The starting design is a nanobody that sits with its CDR2 against the strands and an adjoining loop of its target, and its CDR3 against a helix. The target is a HicA family toxin from a type II toxin-antitoxin system of Chloroflexota. All structures and binding outcomes here are computed predictions, not measurements.

Target sequence: MPSKAEKLLEQMRNSKSNWKRADLDKLYQGFGFVISHGGSHDIVKHPGFPQLRATLPRHRELAKGYVEFAVKLIDRLLELQKESEG

Starting nanobody: EVQLVESGGGTVQPGGSLRLSCEVSGTTSGINSYGWDRQAPGKQRELVATIDIYGGLYYADSVKGRFAISRDKDKNTVYLEMNNLKPEDTAVYYCDVLGISPSSGSVFSSWGQGTQVTVSS

Numbering runs sequentially along each chain, without an antibody scheme. In the binder's CDR2, Asp52 hydrogen-bonds to target Thr55 and Tyr66, Leu57 pairs its backbone with target Ser40 and His41, and Tyr58 lies across target Ser36, His37, Gly38 and Ile43. Binder Asp37 and Asp96 form salt bridges with target Arg53. Binder Asn32, Leu98, Ile100 and Val107 cover the target helix around Phe69, Lys72, Leu73 and Arg76.

## Smaller side chains at 54 and 100

What happens when the binder takes Tyr54→Gly in CDR2 and Ile100→Val in CDR3?

Result: Predicted binding is weaker. Val100 still meets target Phe69 and Lys72, but glycine gives up the tyrosine's contact with target Tyr66, and binder Asp37 loses its salt bridge. The missing ring is a plausible cause, though the substitutions are not separated. The starting nanobody remains the working design.

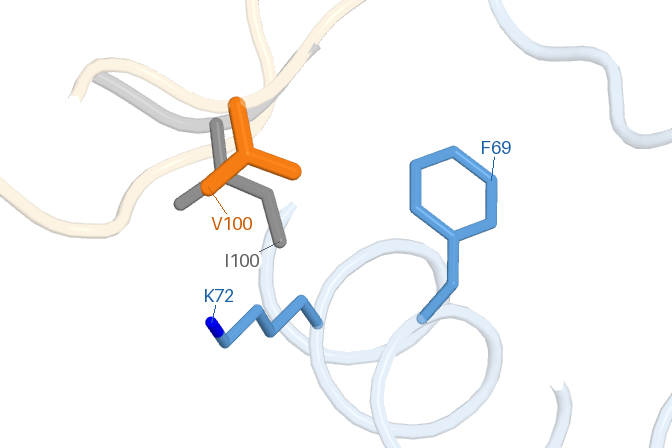
Ile100→Val beside target Phe69 and Lys72, with the old side chain gray, the new one orange and target residues blue. Here and below, any dashes link polar atoms that lie close in one sampled model; the discussion ignores those that don't recur across predictions.

## Leucine at 58, proline at 105

How does a variant with Tyr58→Leu and Gly105→Pro fare?

Result: It shows a large predicted loss and is dropped. No reliable pose emerges, so its contacts are unknown. Leucine may cover the target surface around His37 less well than tyrosine, while proline could disturb the backbone hydrogen bond from binder Gly105 to target Lys72.

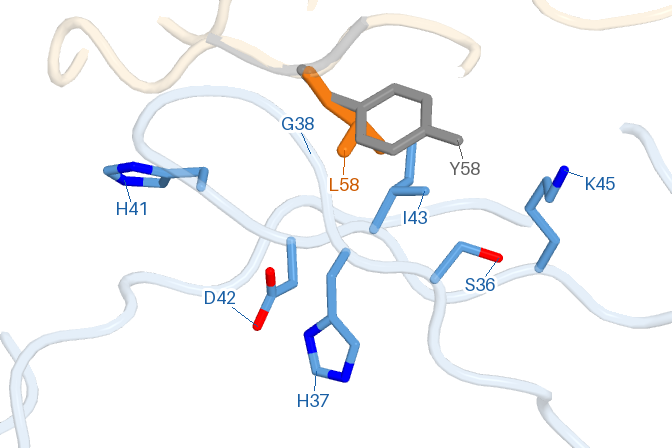
Tyr58→Leu laid onto the earlier pose, near target Ser36, His37, Gly38 and Ile43.

## CDR3 along the helix

What do Ile100→Pro and Val107→Leu do together?

Result: They are expected to reduce affinity, and neither is kept. Pro100 retains target Lys72 but loses Phe69, while Leu107 trades Lys72 for Phe69 and stays against Leu73 and Arg76. Binder Asp37 also loses its salt bridge, and Asp52 its hydrogen bond to target Tyr66, suggesting that the disturbance spreads beyond CDR3.

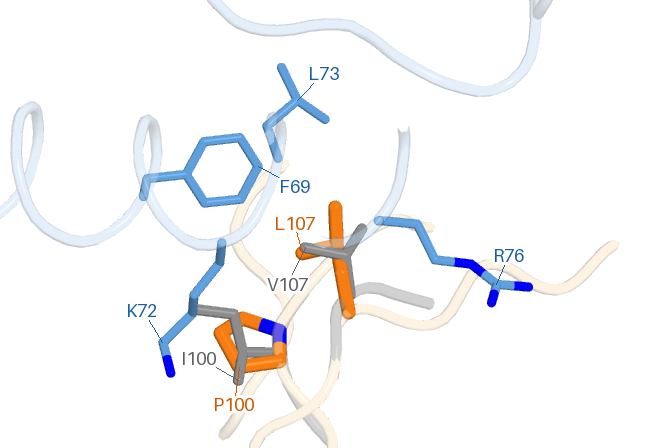
Val107→Leu and Ile100→Pro with target Phe69, Lys72, Leu73 and Arg76.

## A charge at 106

Does Ser106→Lys in CDR3 make a difference?

Result: Predicted binding is essentially unchanged, so serine stays. It only grazes target Glu79, whereas lysine forms a salt bridge there. The attraction may just repay the cost of taking the charges out of water and restraining a flexible side chain.

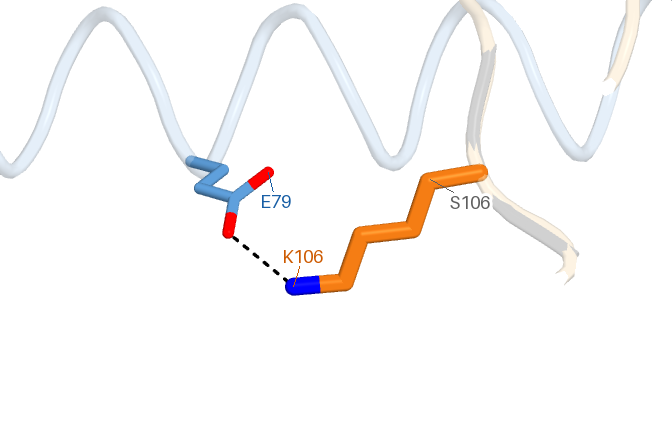
Ser106→Lys next to target Glu79.

## Lysine at 57, threonine at 109

What follows from Leu57→Lys in CDR2 with Ser109→Thr in CDR3?

Result: There is a predicted gain, and both substitutions enter the working design. Lys57 keeps the backbone hydrogen bonds to target Ser40 and His41. Thr109 rests against target Gln51, which serine hardly reached. Threonine's extra methyl group may help, as may a more polar side chain at 57, but neither can be credited alone.

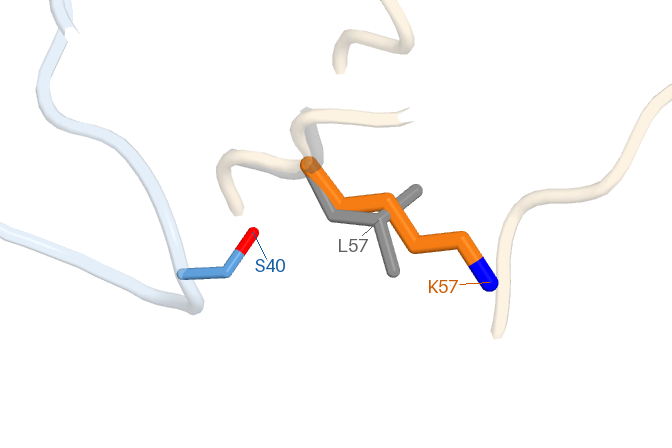
Leu57→Lys beside target Ser40.

## Serine at 55, arginine at 96

How does the working design respond to Gly55→Ser and Asp96→Arg?

Result: Predicted binding is much weaker, and the variant, which cannot be placed with confidence, is discarded. Binder Gly55 only brushed target Ser40, but Asp96 formed a salt bridge with target Arg53. Setting arginine against arginine is the likelier problem, although losing the glycine may contribute.

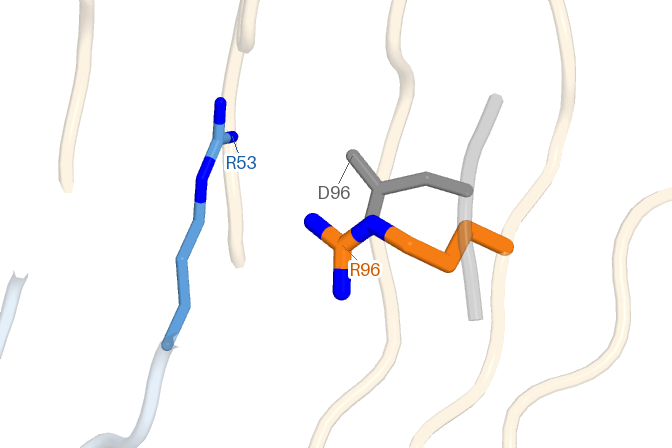
Asp96→Arg with target Arg53.

## Leucine at 57, aspartate at 104

What if Lys57→Leu restores the original residue while Ser104→Asp adds a charge to CDR3?

Result: The pair is expected to reduce affinity sharply, so Lys57 and Ser104 stay. The backbone bonds at binder position 57 persist, and neither residue at 104 touches the target consistently. Binder Tyr58 loses a contact it has in the working design with target Asp42, but that hardly explains so large an effect.

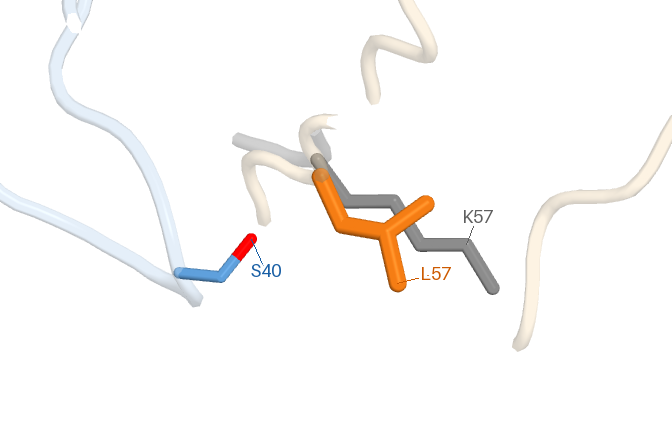
Lys57→Leu beside target Ser40.

## Tyrosine at 52

What is the effect of Asp52→Tyr alone in CDR2?

Result: A large predicted loss follows, and aspartate is retained. Tyrosine touches target Thr55 but lacks the hydrogen bonds to Thr55 and Tyr66. The binder shifts, making new contacts but breaking the salt bridge from its Asp37 to target Arg53. The ring seems too bulky for this polar site.

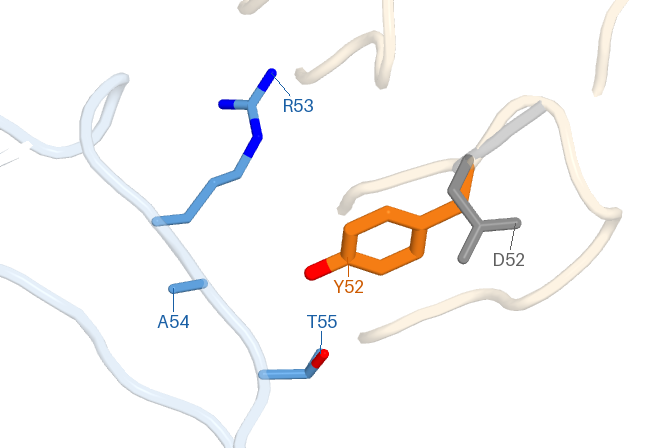
Asp52→Tyr near target Arg53, Ala54 and Thr55, with the old binder laid onto the new pose.

## Leucine at 32, phenylalanine at 55

How do the hydrophobic substitutions Asn32→Leu in CDR1 and Gly55→Phe in CDR2 fare?

Result: Predicted binding is far weaker, and both are set aside. Leu32 meets target Phe69 as asparagine did, while Phe55 finds no lasting partner. Binder Thr50 and Asp52 no longer lie snugly against target Thr55. CDR2 may need glycine's flexibility at 55, though leucine could share the blame.

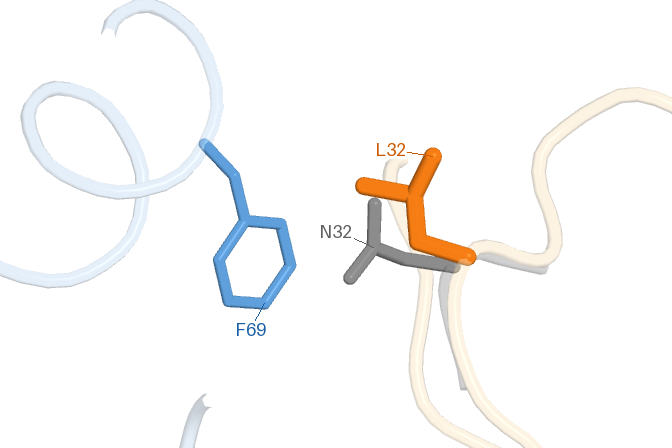
Asn32→Leu next to target Phe69.

## Arginine at 58

What does Tyr58→Arg do in CDR2?

Result: It is expected to reduce affinity greatly and is not adopted. Tyrosine spans target Ser36, His37, Gly38, Asp42 and Ile43, whereas the variant has no dependable pose. A flexible, charged side chain probably cannot replace the ring's broad contact.

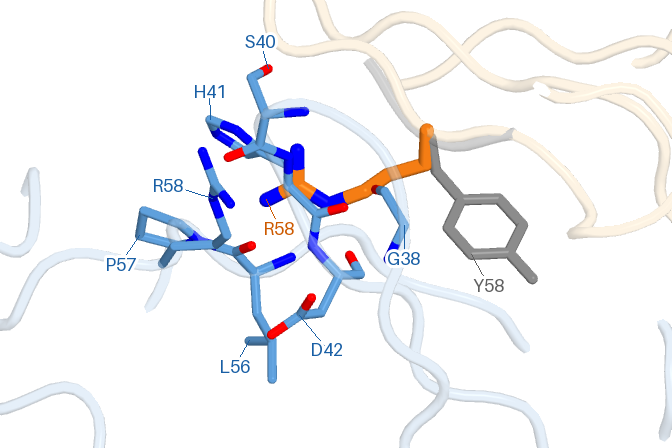
Tyr58→Arg laid onto the earlier pose, near target Gly38, Ser40, His41 and Asp42.

## Glutamate at 32

How does Asn32→Glu affect the design?

Result: The outcome is a predicted loss, leaving the working design as it was. Glutamate still touches target Phe69, but binder Thr50 and Asp52 loosen against target Thr55, and binder Tyr58 loses target Ser36. A charge may be poorly suited to lying beside a nonpolar ring.

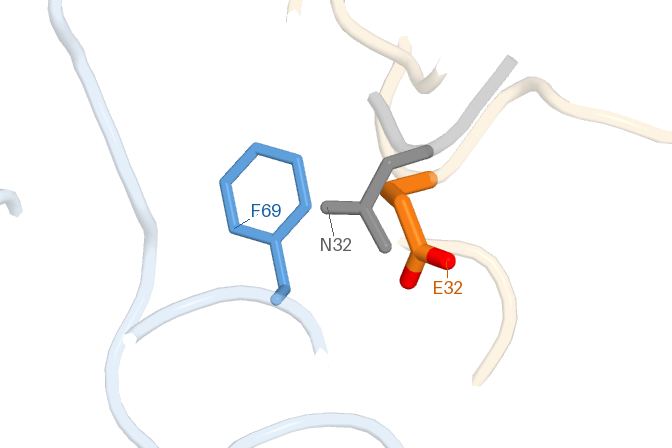
Asn32→Glu next to target Phe69.

## Tryptophan at 32

And what about Asn32→Trp?

Result: This substitution is expected to enhance affinity, and it joins Lys57 and Thr109 in the working design. Asparagine reached only target Phe69, while tryptophan lies against Tyr66 as well. Its broad indole ring probably suits this aromatic patch by burying more nonpolar surface.

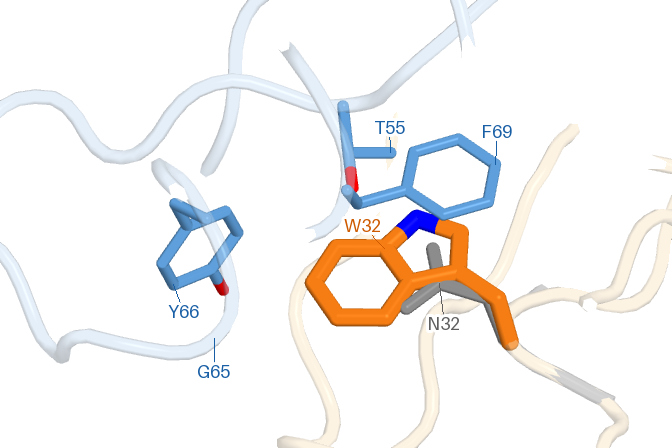
Asn32→Trp with target Thr55, Gly65, Tyr66 and Phe69.

## A side chain at 56

What comes of Gly56→Asn in CDR2?

Result: Predicted binding is much weaker, so glycine stays. Where glycine only skimmed target Ser40, His41 and Thr55, asparagine hydrogen-bonds to His41 and Tyr66. However, binder Leu47 loses target Ile43, and binder Thr50 and Asp52 lose their close fit against target Thr55. Making room for the side chain apparently costs more than its new bonds return.

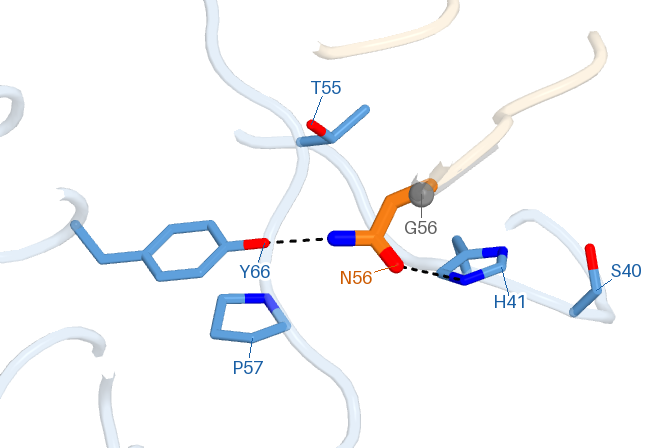
Gly56→Asn among target Ser40, His41, Thr55 and Tyr66.

## Glutamate at 52

What happens with Asp52→Glu, which keeps the charge and adds a methylene group?

Result: The predicted loss is large, and the variant is dropped. Glutamate still hydrogen-bonds to target Tyr66 but exchanges Thr55 for His41. Contacts from binder Tyr58 to target Ser36 and from binder Trp111 to target Gln51 also disappear. Charge alone seems insufficient without aspartate's shorter reach.

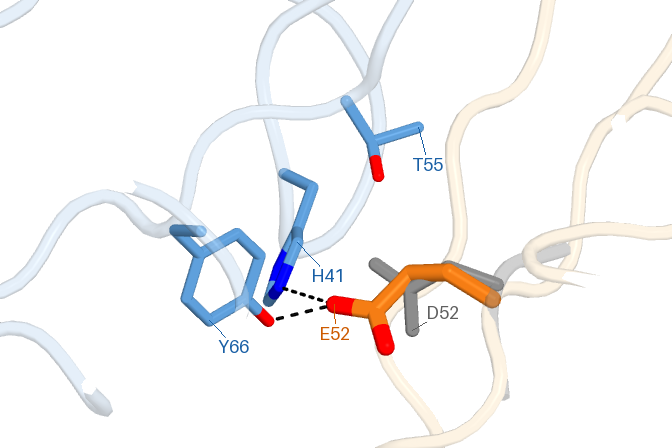
Asp52→Glu with target His41, Thr55 and Tyr66.

## Lysine at 54, leucine at 107

How does Tyr54→Lys combined with Val107→Leu compare?

Result: Predicted binding is weaker, and neither is carried forward. Lys54 remains against target Tyr66, though without an aromatic ring. Leu107 keeps target Phe69, Leu73 and Arg76 but loses Lys72, and binder Trp111 parts from target Gln51. Either substitution could be responsible.

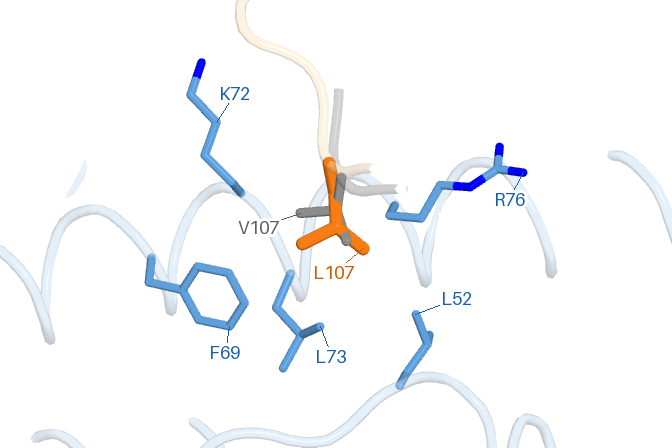
Val107→Leu among target Phe69, Lys72, Leu73 and Arg76.

## Phenylalanine at 52, proline at 56

What do Asp52→Phe and Gly56→Pro do to CDR2?

Result: They bring a large predicted loss and are rejected. Phe52 touches target Ala54 and Thr55 without aspartate's hydrogen bonds, and Pro56 meets target His41. The pose moves, separating binder Trp32 from target Tyr66 and binder Asp37 from target Arg53. The resemblance to Asp52→Tyr suggests that the ring is at least partly responsible.

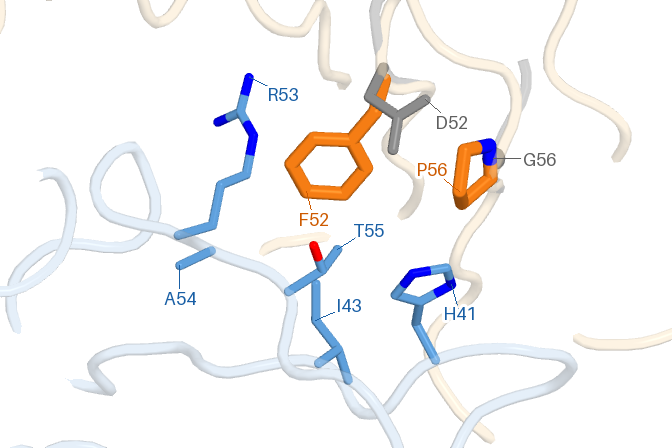
Asp52→Phe and Gly56→Pro near target His41, Arg53, Ala54 and Thr55, with the old binder laid onto the new pose.

## Glutamine at 58

How does the neutral, polar substitution Tyr58→Gln fare?

Result: Predicted binding is far weaker, and tyrosine stays. No trustworthy pose is available to compare with tyrosine's spread over the target surface around His37 and Ile43. Taken with the leucine and arginine variants, this suggests that the site depends on a broad, flat ring.

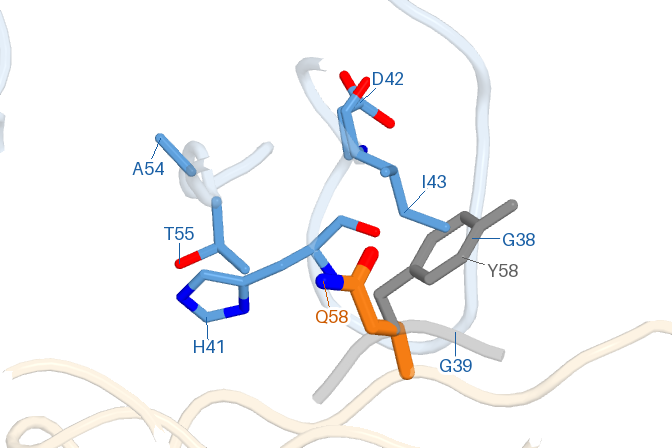
Tyr58→Gln with target Gly38, His41, Asp42 and Ile43.

## Asparagine at 54

What does Tyr54→Asn do by itself?

Result: It is expected to reduce affinity and is not kept. Asparagine maintains contact with target Tyr66 and even adds a hydrogen bond to it. Contact between aromatic rings appears to be worth more, an inference that also fits the glycine and lysine variants here.

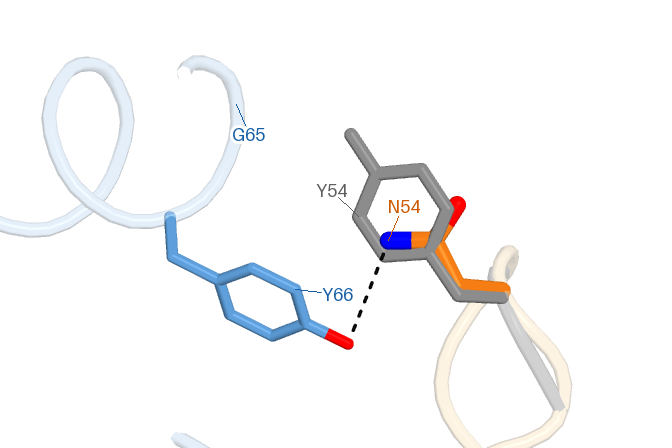
Tyr54→Asn beside target Gly65 and Tyr66.

## The resulting design

The best design overall carries Asn32→Trp, Leu57→Lys and Ser109→Thr. Its predicted binding is far stronger than that of the starting nanobody, although confidence in the modelled interface is only moderate.

Final nanobody: EVQLVESGGGTVQPGGSLRLSCEVSGTTSGIWSYGWDRQAPGKQRELVATIDIYGGKYYADSVKGRFAISRDKDKNTVYLEMNNLKPEDTAVYYCDVLGISPSSGSVFTSWGQGTQVTVSS

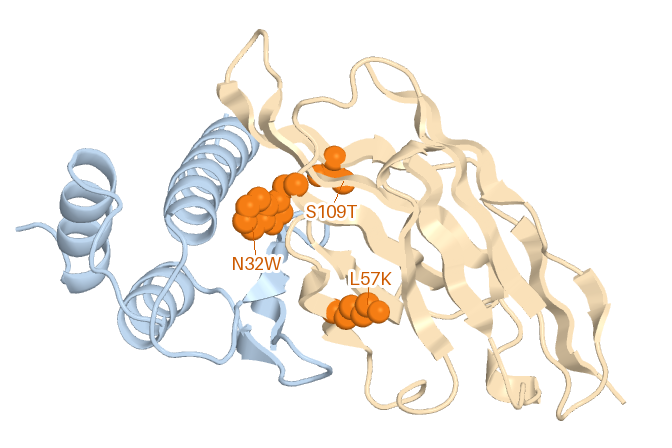
The whole final complex, with the target pale blue, the binder pale orange and the side chains that differ from the start as orange spheres.

## What does this target want from a binder?

The predictions favor aromatic side chains on the binder: Trp32 against target Tyr66 and Phe69, Tyr54 against target Tyr66, and Tyr58 across the target surface around His37 and Ile43. They favor a short acid at binder position 52 to hydrogen-bond with target Thr55 and Tyr66, and keeping binder Asp37 and Asp96 opposite target Arg53.

Binder Leu98, Ile100 and Val107 supply nonpolar contact along the target helix, though none is tested alone. Lys57 and Thr109 are favored as a pair, the former bonding through its backbone to target Ser40 and His41 and the latter meeting target Gln51.

The predictions argue against enlarging binder Asp52, removing the rings at 54 or 58, placing glutamate at 32 or replacing Gly56. Less directly, they also disfavor replacing Gly55 or reversing the charge at 96. An added hydrogen bond or salt bridge does not by itself ensure a predicted gain, especially when it displaces existing contacts.